# Reading the interface of a minibinder for Phd_YefM

The starting design is a 93-residue minibinder that lays its second and third helices against Phd_YefM from Mycobacterium.

Target sequence: MEHTIGIGQLRGATCAYLRQVAAGESLYVKRRGRVVARIEAVPKGAPGGGTGQSVASPPHPVVVDLSHFRSHAGRYFDRVAAGESIVIVHQGGQLARISG

Starting design: SMRLRRIIRIVINHIERIIKLLEKIDAKGGAKDEKKEDQIIAHLLNIFDLLEGEEELYGIFQSLINILNAMEDESATPKESIKAFKRVKRALQ

Here is the predicted structure of the unmutated complex.
Amino acid sequence: MEHTIGIGQLRGATCAYLRQVAAGESLYVKRRGRVVARIEAVPKGAPGGGTGQSVASPPHPVVVDLSHFRSHAGRYFDRVAAGESIVIVHQGGQLARISG
Amino acid sequence: SMRLRRIIRIVINHIERIIKLLEKIDAKGGAKDEKKEDQIIAHLLNIFDLLEGEEELYGIFQSLINILNAMEDESATPKESIKAFKRVKRALQ
């Protein structure tokens, strides 16, 4: 599987790509030839994002179900471009985090 | 095989519905239409699920991924997307 992919590739084989992420790989998502996001494993013990450890804590990530994410990925990548981060969940487990 | 022919027929039906939706978007000057875009995506996801593991149709799968990437990049007009989907439909026949 490639490590830099378009949104269409991600939608077409979502589970396979997220299994790569769960195995410790990072994925980079491109739009119009530019990398706009990174998908990586969720750090253990940080479900709402980091707290209190840095000079400025990032906003809480948007939590989205896998099926809903797959159906609306373009909109979620628009939100990531605007500075939000996304946590994908499935069956009560966190699968991945997406950030710009 | 009978299975492959059935998959091809279902994929063609989804592509035809996608083309009709794009034609409606094009008829209104290509104005953004979230409802029709969601319907197009739903059809494509059904196609991708049907094509999973079908090595004989991998070229079709890749062609559809390329069309979707262009749509997600907003680098294809509705007319260009329609033309591309029609080419895929012809390749299946």

On binder helix 2, Ile41, Leu45 and Phe48 cover a patch around target Arg11, Gly12 and Ser71, while Asp38 and Asp49 pair with target Arg75 and Arg70, respectively. Helix 3 passes over target Gly8 and Gln9 and reaches target Arg31 and Arg32.

However plausible, the structures and binding effects here are all computed, not measured. Each round changes the baseline, the best binder so far.

## Round 1

How would you rate N69Y, E72V and D73M together: better, worse or equivalent?

Result: A far worse predicted binder. In the baseline, these helix 3 positions hydrogen-bond to target Gly8 and Arg32 and form a salt bridge with target Arg11. The variant cannot be placed reliably, and no single change can be blamed.

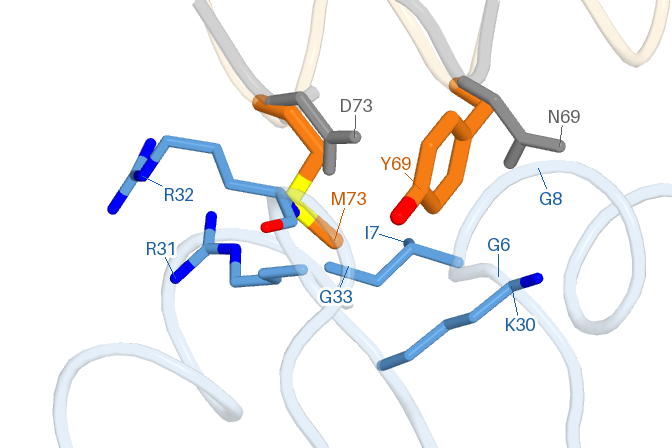
N69Y and D73M overlaid on the baseline pose near target Gly8, Arg31 and Arg32, with old side chains gray, new ones orange and target residues blue. Only one of the repeated predictions is pictured each time, with dashes for its possible hydrogen bonds; the text goes by what most predictions agree on, which may be fewer bonds.

## Round 2

Could F48Y boost affinity?

Result: No, it is expected to reduce binding sharply. Phe48 rests on target Gly12. Tyrosine also reaches target Arg11, but binder Ile65 loses target Gly8. The added hydroxyl may fit poorly so near the target's backbone.

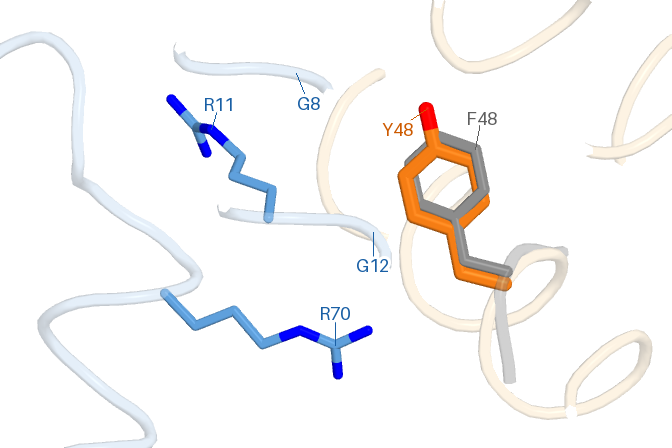
F48Y beside target Gly8, Arg11 and Gly12.

## Round 3

What does I65V do to binding?

Result: Predicted binding is essentially unchanged, and the baseline stays. The shorter side chain on helix 3 keeps target Gln9 but lets go of Gly8, apparently at little cost.

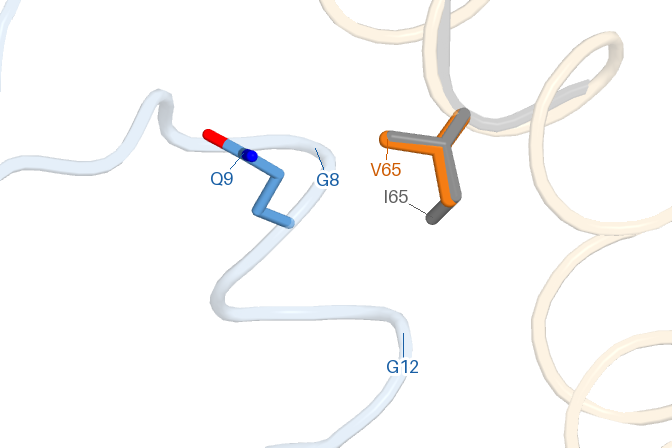
I65V near target Gly8 and Gln9.

## Round 4

Compared with the baseline, does E72D improve binding?

Result: Yes, predicted binding improves greatly, and E72D is carried forward. Aspartate keeps the contact with target Ile7 and the salt bridge to target Arg11, while its backbone gains a hydrogen bond to target Arg31. Shortening the acid may help this end of helix 3 settle.

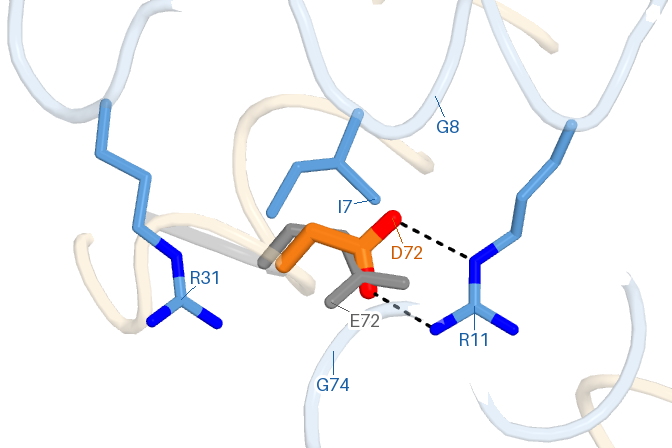
E72D among target Ile7, Arg11 and Arg31.

## Round 5

Is a binder with L68F, D72E and E74R better, worse or equivalent?

Result: Far worse, by prediction. Phe68 still touches target Gly8 and Arg11, and loop residue Arg74 keeps its backbone bond to target Arg32. Glu72 loses the bond to target Arg31, while binder Ile41 and Phe61 lose target Ser71 and Gly12. Reversing round 4 probably contributes, though the other changes may too.

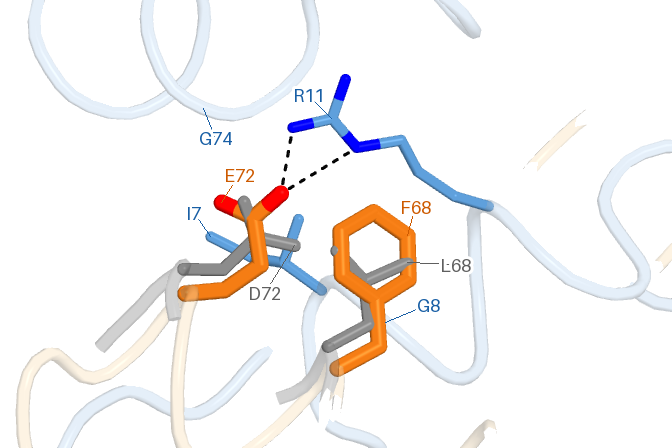
D72E and L68F near target Ile7, Gly8 and Arg11.

## Round 6

Could N46K, E52Y and Y58A together strengthen binding?

Result: Yes, modelled binding rises, and all three join the baseline. Positions 46 and 58, on helices 2 and 3, have no lasting target contact before or after. Tyr52, in the loop between them, newly grazes target Ala13 and Ala16. These contacts do not explain the gain.

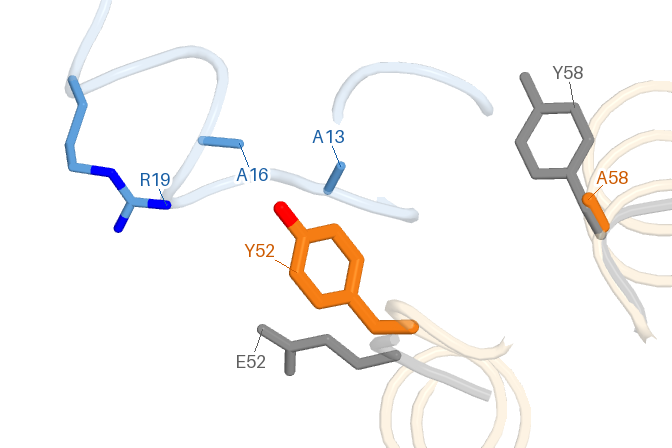
E52Y and Y58A with target Ala13, Ala16 and Arg19.

## Round 7

How does F48Y affect binding on this baseline?

Result: Predicted binding is severely impaired. Tyrosine again touches target Arg11 as well as Gly12. Binder Tyr52 and Asn69 pick up contacts, but Asp72 loses its links to target Arg11 and Arg31. The same outcome on two baselines suggests that the hydroxyl itself is unwelcome.

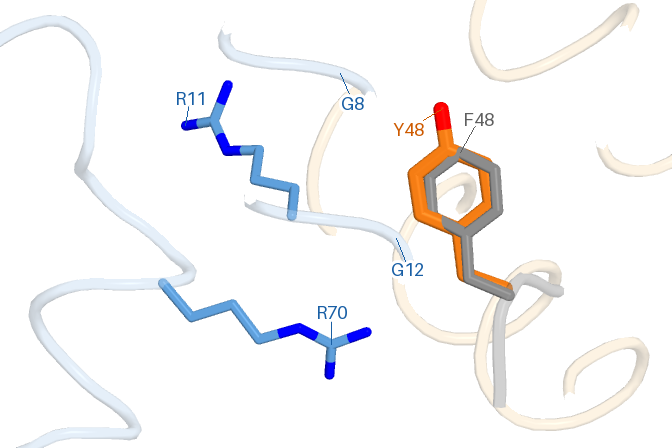
F48Y with target Arg11, Gly12 and Arg70.

## Round 8

Does the N69E version bind better than the baseline?

Result: No, computed binding declines steeply. Glutamate on helix 3 keeps the hydrogen bonds to the backbone of target Gly8 and Gln9 and adds packing against Gly8, so the contacts give no clear reason. Holding a longer, charged group against this backbone may be costly.

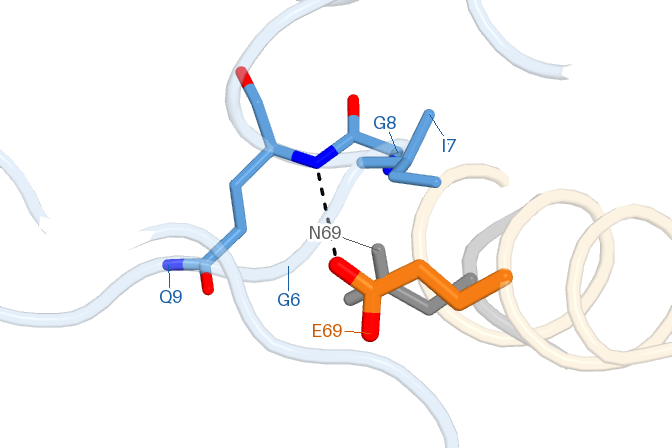
N69E beside target Gly6, Gly8 and Gln9.

## Round 9

Does D73R make a better, worse or equivalent binder?

Result: A much worse one is predicted. Asp73, at the end of helix 3, lies against target Arg31 and Arg32 and hydrogen-bonds with the latter. With arginine, no dependable binding arrangement emerges, plausibly because like charges repel.

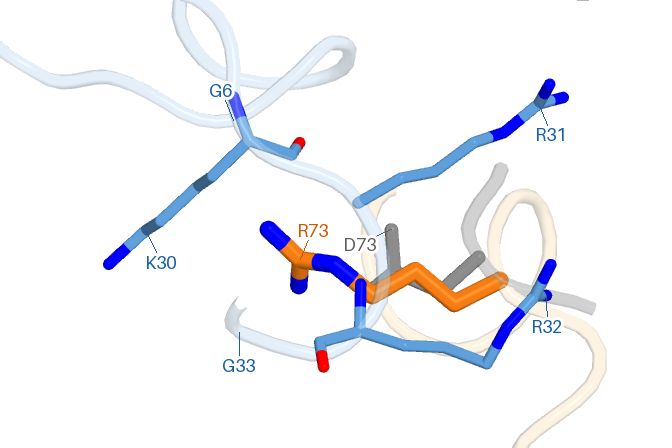
D73R overlaid on the baseline pose near target Arg31 and Arg32.

## Round 10

Could L68D raise affinity?

Result: Yes, it is expected to, and it enters the baseline. Leu68 on helix 3 leans on target Gly8 and Arg11. Aspartate keeps the former and forms a salt bridge with the latter, so matching the charge seems to pay. Binder Asp72 gives up target Arg11 and trades its backbone bond to target Arg31 for a salt bridge.

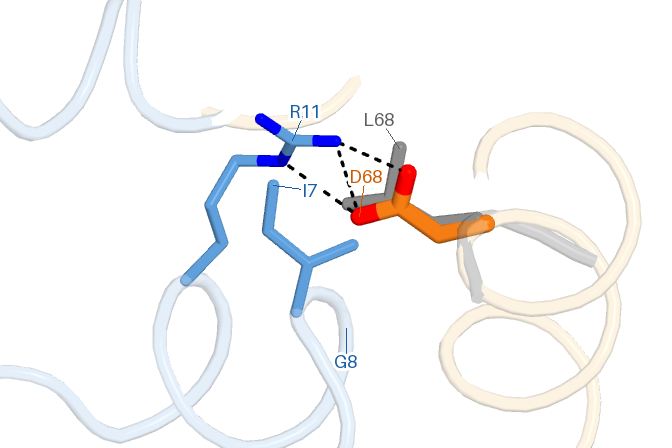
L68D beside target Ile7, Gly8 and Arg11.

## Round 11

How would you characterise binding with D49T, D68R and D73E?

Result: Heavily impaired in the prediction. The variant has no trustworthy placement. It removes the acids paired with target Arg70 and Arg11, puts a positive charge by the latter, and lengthens the side chain at target Arg32. Their effects cannot be separated.

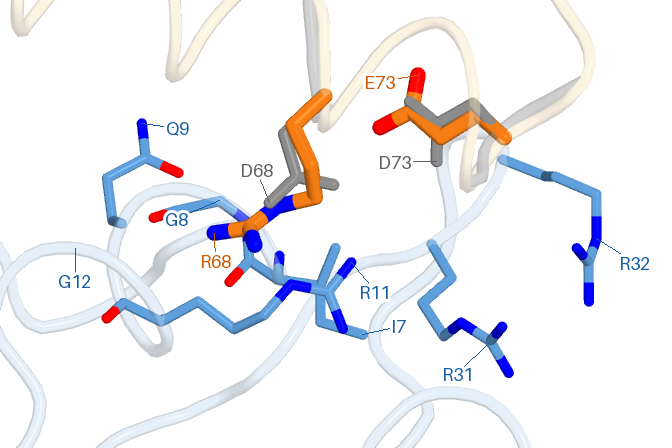
D68R and D73E overlaid on the baseline pose near target Arg11, Arg31 and Arg32.

## Round 12

Relative to the baseline, does D68Y improve binding?

Result: No, predicted binding falls a long way. Tyrosine adds packing against target Ile7 and Arg11, but a hydrogen bond replaces the salt bridge, and binder Ile41 loses target Ser71. Both the bulk and the lost charge may matter.

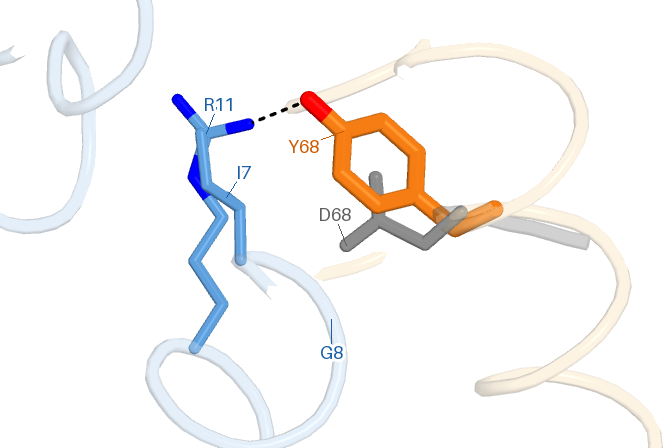
D68Y near target Ile7, Gly8 and Arg11.

## Round 13

How would you rate D49N: better, worse or equivalent?

Result: About equivalent in modelled binding, so Asp49 stays. The salt bridge from helix 2 to target Arg70 becomes a hydrogen bond, suggesting that a neutral polar partner suffices here.

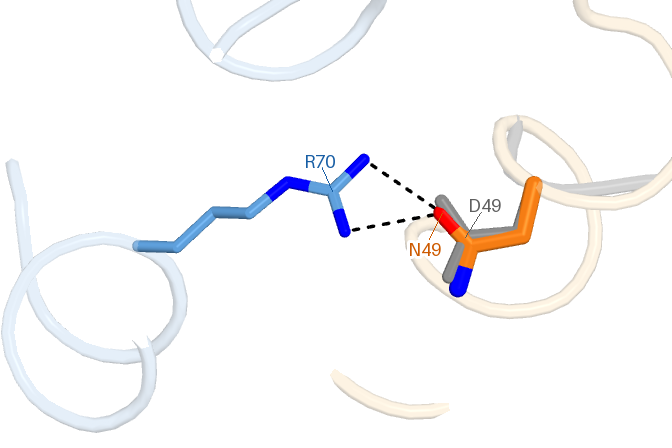
D49N beside target Arg70.

## Round 14

Could E74M boost binding?

Result: No, binding is expected to stay level, and Glu74 remains. Either side chain at this loop position only brushes target Arg32, which may be why the choice matters little.

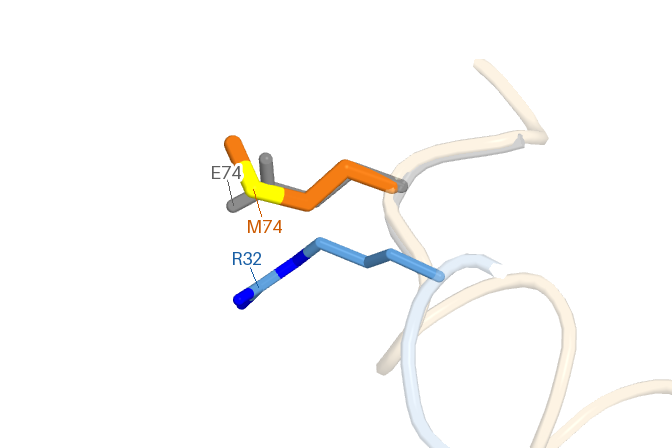
E74M beside target Arg32.

## Round 15

What happens to binding with Y52I, D68Y and D73R?

Result: It is predicted to be badly impaired. The baseline residues meet target Ala13, Arg11 and Arg32, whereas the variant's position is uncertain. D68Y and D73R each fare poorly alone, so this says little about Y52I.

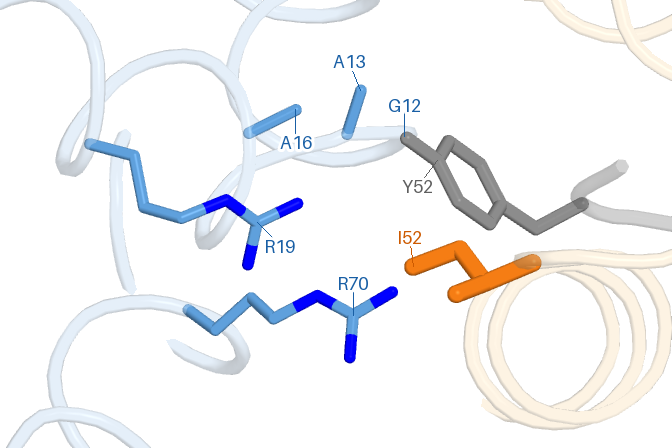
Y52I near target Ala13 and Ala16.

## Round 16

Do I41T, Y52R and I65A together improve on the baseline?

Result: No, computed binding declines. Thr41 still meets target Arg11 and Ser71, Ala65 still meets target Gly8 and Gln9, and binder Asn66 gains a hydrogen bond to that glutamine. Arg52, however, leaves target Ala13 and sits near target Arg70. Repulsion or thinner hydrophobic packing could be responsible.

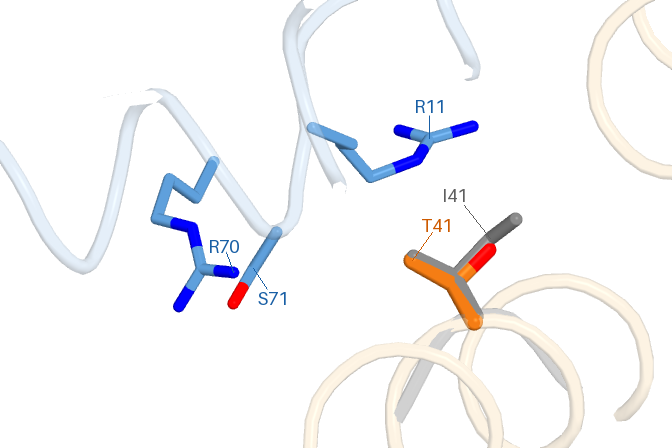
I41T among target Arg11, Arg70 and Ser71.

## Round 17

Is the D72F binder better, worse or equivalent?

Result: Roughly equivalent by prediction, so Asp72 stays. Phenylalanine gives up the salt bridge to target Arg31 but spreads over target Ile7, Arg31, Gly74 and Phe77, and its backbone bond moves from target Arg32 to Arg31. Binder Glu74 now pairs with target Arg31, while binder Glu34 loses target Arg75. Gains and losses may cancel.

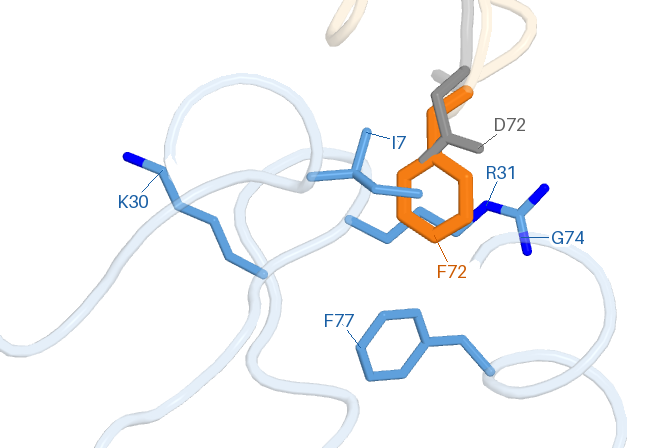
D72F among target Ile7, Arg31, Gly74 and Phe77.

## The final design

The best design carries N46K, E52Y, Y58A, L68D and E72D. It is predicted to bind far better than the start, with a confidently modelled interface.

Final sequence: SMRLRRIIRIVINHIERIIKLLEKIDAKGGAKDEKKEDQIIAHLLKIFDLLYGEEELAGIFQSLINIDNAMDDESATPKESIKAFKRVKRALQ

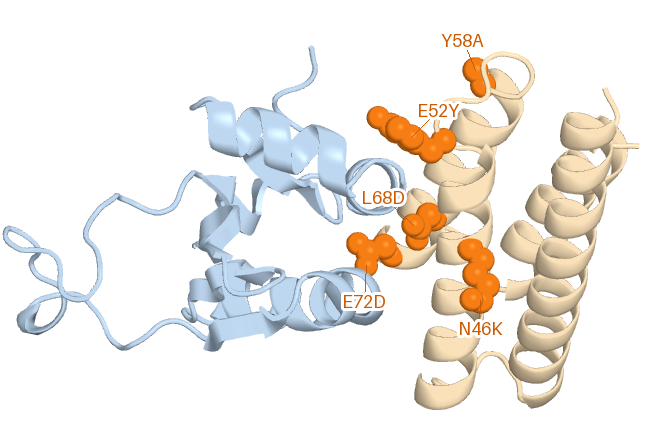
The final complex, with the target pale blue, the binder pale orange and side chains that differ from the start as orange spheres.

## What this target wants

The predictions favor hydrophobic side chains over the target's Gly8 to Gly12 stretch and Ser71, supplied by binder Ile41, Leu45, Phe48, Phe61 and Ile65, with valine tolerated at 65. Beside them, binder Asn69 offers a neutral amide to the target's backbone.

Around this patch, they favor short acids facing arginines: binder Asp68 for target Arg11 and binder Asp73 for target Arg32. Binder position 72 does better with aspartate than glutamate, though phenylalanine matches aspartate once Asp68 is present. Position 49 accepts aspartate or asparagine. Binder Glu34 and Asp38 pair with target Arg75, but their importance is untested, and Tyr52 is favored only as part of a group of changes.

The predictions argue against tyrosine at binder positions 48 or 68, glutamate at 69 and arginine at 73, and they suggest caution with any positive charge near the target's arginines.